A tryptophan on a β-strand, with a leucine and a valine on nearby strands and an aspartate in the adjoining loop, marks this site on a PDZ domain-containing protein from Ideonella sakaiensis. The binder is a nanobody. All structures and outcomes here come from computer prediction, and none has been checked by experiment.

Target: MGVDTGLLVAQASGPAAAAGISQGDVLLSINGAPAGNIDEVRAAVAKADKTVAVLIWRDGNKIFVPVRLG

Starting nanobody: QVQLVESGGGLVQAGGSLRLSCAASGNISNIHVVGWYRQTPGSQRELVATIRARNGNLAGNTNYVDSVKGRFTISGDNAKNTVYLQMSSLKPEDTAVYYCNLLDKLSGTNEIKSYWGQGTQVTVSS

The two are predicted to dock like this:
């Protein structure tokens, strides 16, 4: 299965980079909520505790990445 | 708004070769990744190969599923907005409908839009 919509990771730093997310990944969801635009990402992060489950698409594969916020 | 047309499929004997083409047309902003997937009846589409754009060209990193490594090669021709899958040493297990997938990065955002072709049949006889 490919990707319907998503958000390109143009740069990865801080918690995302520490968790293994890198430039070129496509962000699909955060804690199961869609994350295909900046507003959706901000909403999902604002509701999150200290850790989020991020679903990314990388070179044809969907990968769950736990990311520690903070 | 983007259309993908696959071609080059057909019937081939085991050990043979085919070259698939995926021609993209329409309002393409910035291609991020193009991929080939395949599907047999009763199964979900599975990854075959991807190629990333690099500096605006389809010449970036490639990725292959293990079962096709060394036999299949993905490549691109930016002037024609076309991606190829060169298939060699074909096996009956490669029999499937092959689909092209294109991830387009929309201008002015990092939003990704995905497009699929309608597929081309590859049949490998023993």

Numbering is sequential along each chain and follows no antibody scheme. The nanobody's CDR3 pairs backbone to backbone with target D4, G6 and L8, while CDR1 and CDR2 reach target G24, W57 and D59. Each variant is made from the best design so far, called the parent.

What does N110→G + I112→L do in CDR3?

Predicted affinity falls sharply, and no reliable pose emerges. In the parent, N110 makes a backbone hydrogen bond with target L8, while I112 makes one with target G6 and lies against G6, L8 and V26. Glycine and leucine both favor strands less than isoleucine does, so the pairing may loosen, though either mutation could be responsible.

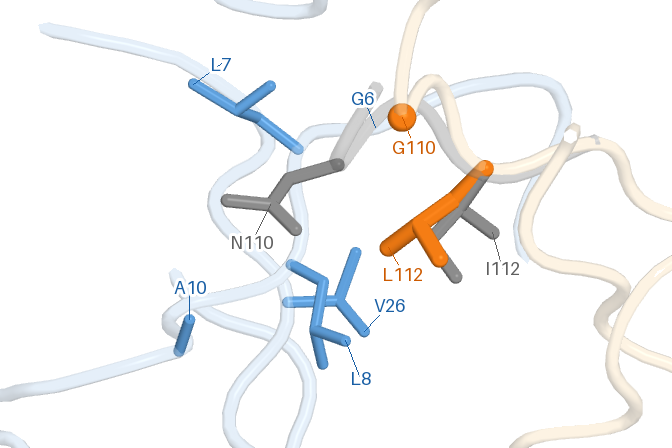
N110→G + I112→L on the parent's pose near target G6, L8 and V26, with old side chains gray, new ones orange and target residues blue. Only one of the repeated predictions is pictured each time, with dashes for its possible hydrogen bonds; only those that persist from model to model count as bonds in the text.

How does V33→A + I112→S fare?

The binder loses its defined placement, with a large fall in predicted affinity. CDR1's V33 rests on target W57 in the parent. Both mutations remove nonpolar surface, and serine would put a small polar group beside target L8 and V26, but their effects cannot be separated.

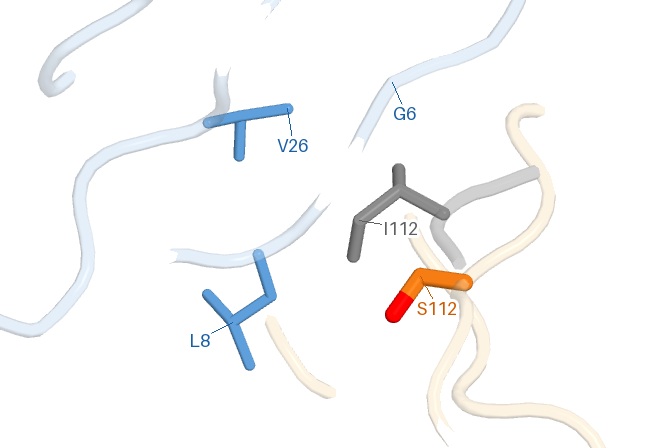
I112→S on the parent's pose, beside target G6, L8 and V26.

What happens with T50→Y in CDR2?

Predicted affinity falls steeply, and the complex becomes uncertain. The compact threonine sits against target D59, where a tyrosine ring probably lacks room.

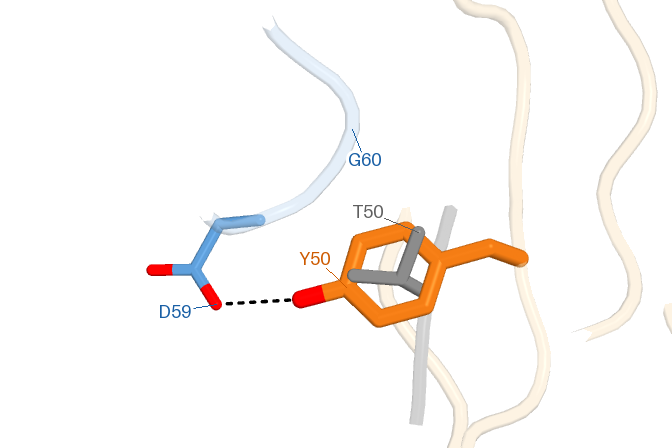
T50→Y beside target D59 and G60.

And R52→E, in the same loop?

This too brings a large fall in predicted affinity and no dependable pose. R52 touches target G24 and forms a salt bridge with target D59. Glutamate likely turns that attraction into repulsion.

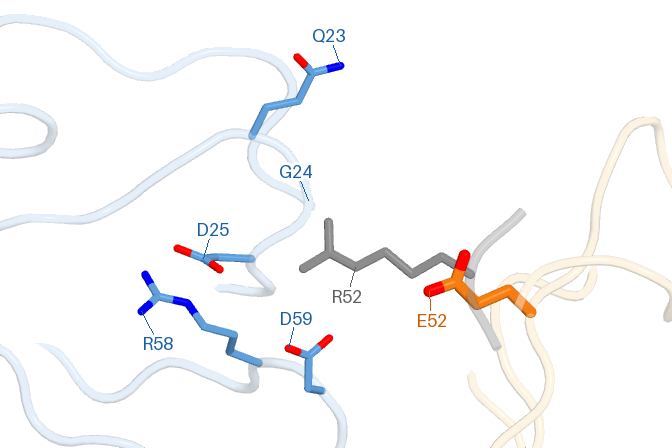
R52→E near target G24 and D59.

What comes of S114→V in CDR3?

Predicted affinity rises, and this variant becomes the parent. Valine gives up serine's contacts with target V3, including a hydrogen bond, but keeps its packing and backbone pairing with target D4. Its β-branched shape may steady the strand. Elsewhere, framework Y37 gains a hydrogen bond to target G60 and binder K113 meets target T5, while binder H32 leaves target G24 and binder N63 stops packing against target D59.

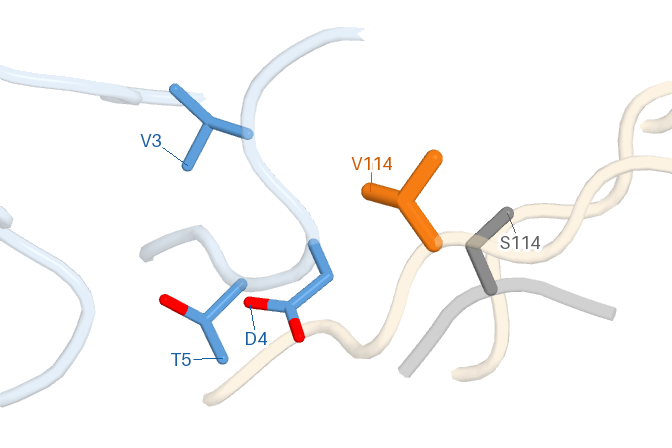
S114→V alongside target V3, D4 and T5.

Where does V33→L + I112→K lead?

Predicted affinity falls far below the parent's, without a credible pose. Binder V33 has no stable target contact in this parent, whereas I112 still lies against target L8 and V26. A charge on that nonpolar patch is the likelier problem, although leucine could also disturb CDR1.

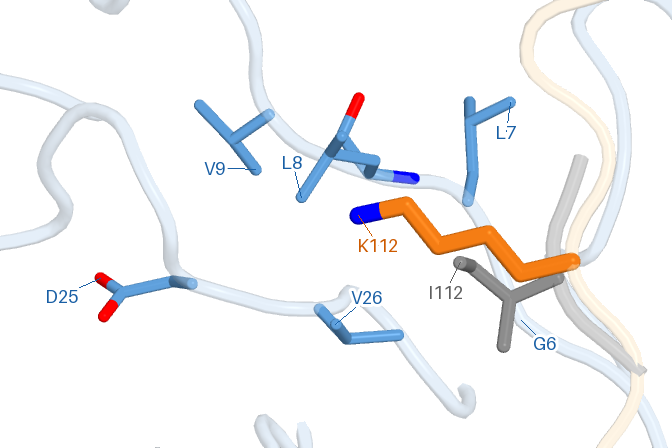
I112→K on the parent's pose, near target G6, L8 and V26.

What about T50→M + L103→N?

The fall in predicted affinity is large, and the pose is unresolved. Binder T50 now only grazes target G60, and CDR3's L103 leans on target W57. Methionine may crowd the target's loop, or asparagine may be too polar a partner for the indole ring.

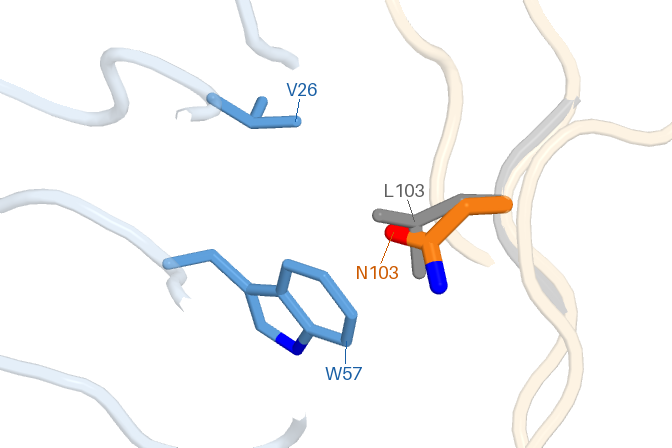
L103→N on the parent's pose, facing target V26 and W57.

How does the interface respond to E111→Y in CDR3?

Predicted affinity falls. Glutamate touches target N37, whereas tyrosine lies against target L7. Framework W116 gains contact with target W57, but binder K113 loses target T5. These exchanges do not clearly explain the result.

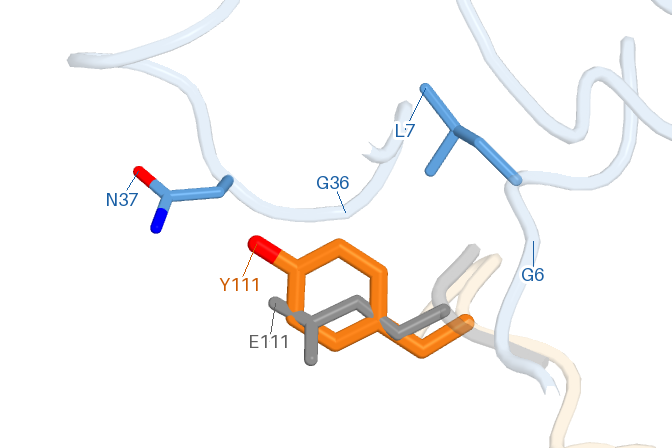
E111→Y near target L7 and N37.

What does V114→W bring?

It brings a fall in predicted affinity. Tryptophan keeps the backbone bond to target D4 and extends its packing to target T5, L28 and W57, while binder Y37 stops packing against target G60. The large ring may shift the binder enough to outweigh its extra contacts.

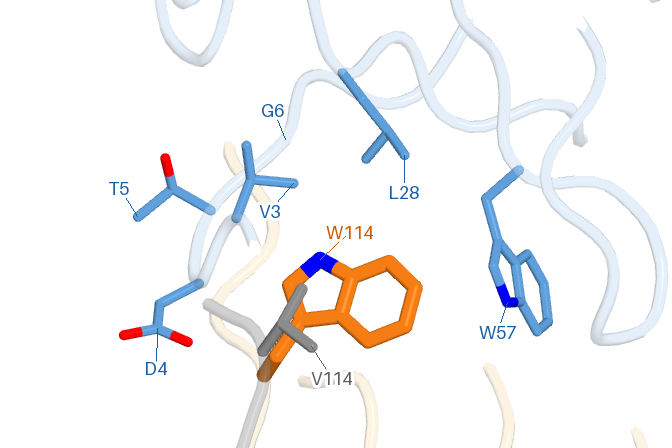
V114→W among target D4, T5, L28 and W57.

What is the effect of L103→Y + I112→F?

Predicted affinity falls heavily, and no convincing complex forms. The parent's leucine covers target W57, and its isoleucine meets target G6, L8 and V26. Two rings may overfill this region, though the variant cannot show whether one alone would.

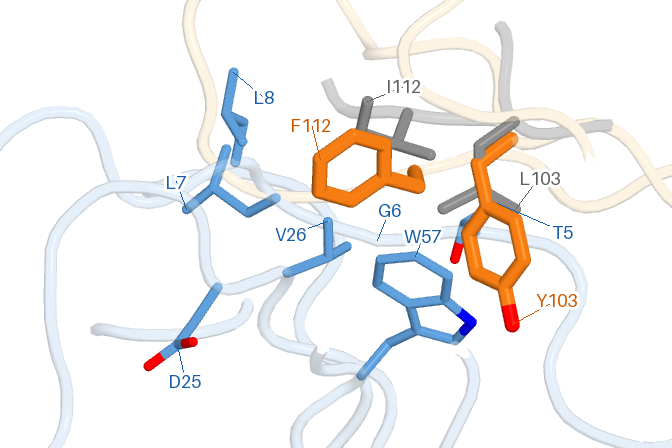
L103→Y + I112→F on the parent's pose, near target L8, V26 and W57.

How does H32→Y play out in CDR1?

Predicted affinity rises, so the tyrosine is carried forward. In the parent, histidine touches only target L8. Tyrosine keeps that contact, adds target V26 and hydrogen-bonds to the backbone of target G24. Its longer side chain seems to suit a nonpolar patch with a polar rim.

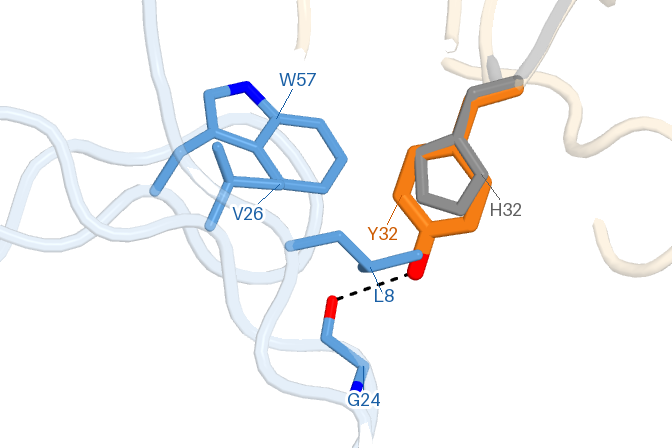
H32→Y with target L8, G24, V26 and W57.

What follows from R52→Y + L103→F?

A rise in predicted affinity makes this the new parent. Binder Y52 replaces the salt bridge with hydrogen bonds to the side chain and backbone of target D59, and it also lies against target W57. Binder F103 keeps leucine's contact with W57 and adds target V26, while framework Y37 gains a hydrogen bond to W57. Fuller coverage of the tryptophan plausibly helps, but the credit belongs to the pair.

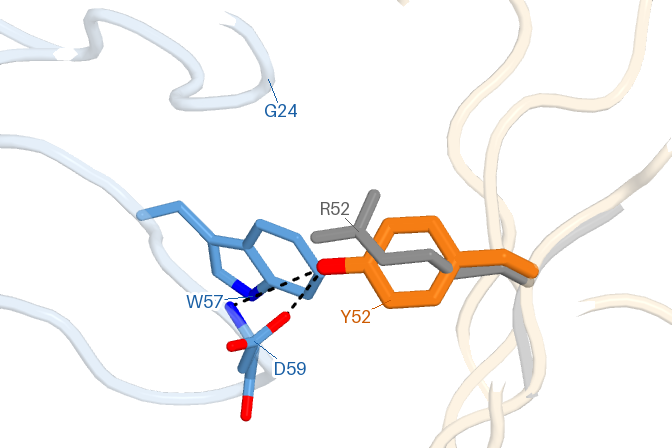
R52→Y near target G24, W57 and D59.

What does F103→N + Y115→K do?

Predicted affinity falls a long way, leaving the pose in doubt. In the parent's CDR3, F103 covers target V26 and W57, and Y115 rests on target V3. Both mutations replace a ring with a polar side chain against nonpolar partners, and either could be costly.

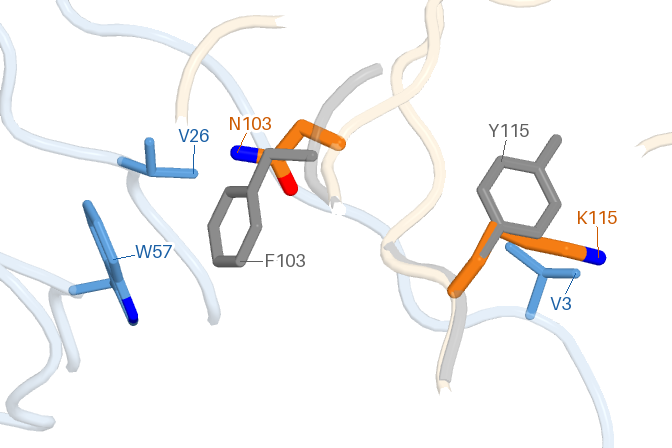
F103→N + Y115→K on the parent's pose, with target V3, V26 and W57.

How does T50→R compare with the parent?

Predicted affinity falls. Threonine merely brushes target W57, D59 and G60, whereas arginine forms a salt bridge with D59, and binder V114 picks up target T5. The new contacts do not account for the loss. As with tyrosine and methionine here, size may be the obstacle.

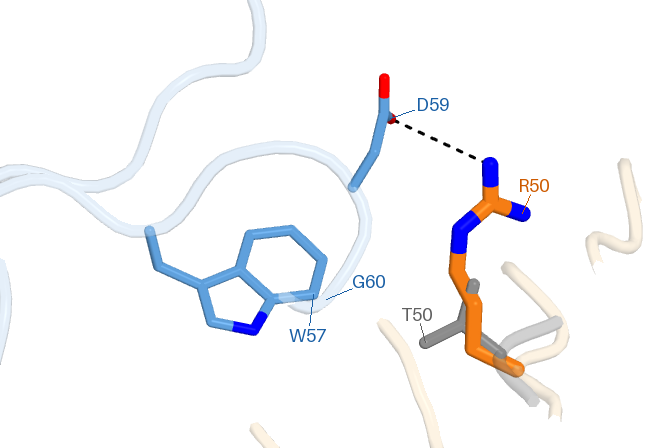
T50→R beside target W57, D59 and G60.

What results from Y52→L + N110→A?

The result is a fall in predicted affinity. Binder L52 has no lasting target contact, so tyrosine's packing on target W57 and hydrogen bonds to target D59 disappear. Binder A110 keeps its packing and backbone bond with target L8 and adds target L7. That points to position 52 as the probable cause, without isolating it.

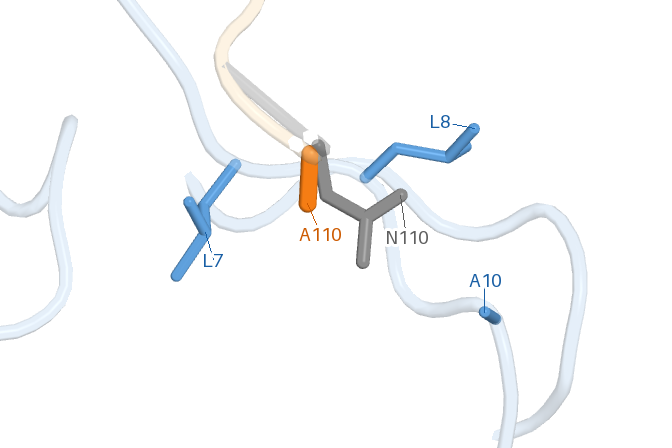
N110→A beside target L7, L8 and A10.

And I112→F on its own?

Predicted affinity falls sharply. Phenylalanine keeps the backbone bond to target G6 and the same neighbors, target G6, L8 and V26, and binder V114 gains target T5. However, binder Y32 loses V26 and binder K105 loses L8. The ring appears to displace other side chains that share this patch.

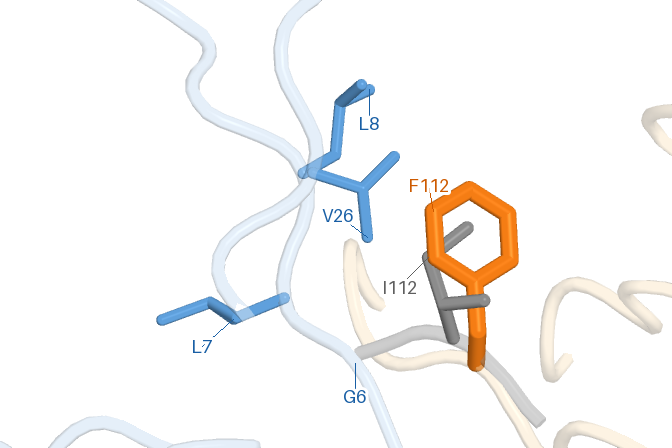
I112→F against target G6, L8 and V26.

The best design overall carries H32→Y + R52→Y + L103→F + S114→V. It has a confidently modelled interface and a predicted affinity far above that of the starting nanobody.

Final nanobody: QVQLVESGGGLVQAGGSLRLSCAASGNISNIYVVGWYRQTPGSQRELVATIYARNGNLAGNTNYVDSVKGRFTISGDNAKNTVYLQMSSLKPEDTAVYYCNLFDKLSGTNEIKVYWGQGTQVTVSS

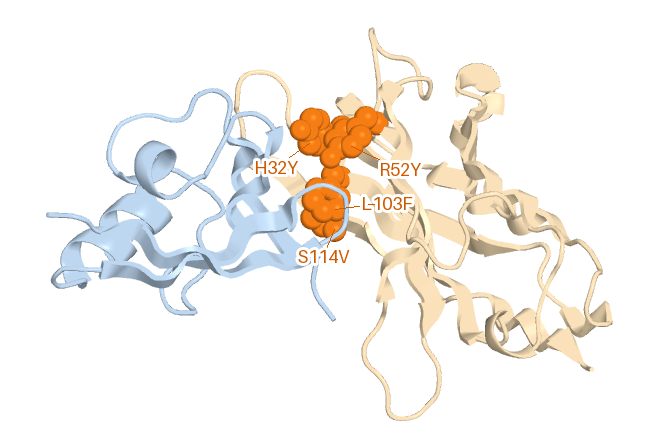
The final complex, with the target pale blue, the binder pale orange and side chains that differ from the start as orange spheres.

The predictions favor a CDR3 that pairs with the target as a strand, through binder positions 110, 112 and 114 against target L8, G6 and D4. Isoleucine is preferred at 112, where every variant with a replacement fares far worse. Valine suits 114 better than serine or tryptophan.

Around that strand, they favor aromatic cover for target L8, V26 and W57. Tyrosine at binder position 32 also reaches the backbone of target G24, and phenylalanine at 103 works together with tyrosine at 52, which hydrogen-bonds to target D59. The small threonine at binder position 50 and the glutamate at 111 are best retained.

They disfavor extra bulk at binder positions 50 and 112, a negative charge facing target D59 and, on the evidence of paired mutations, polar side chains at 103 or 112. An added contact or salt bridge does not by itself raise predicted affinity.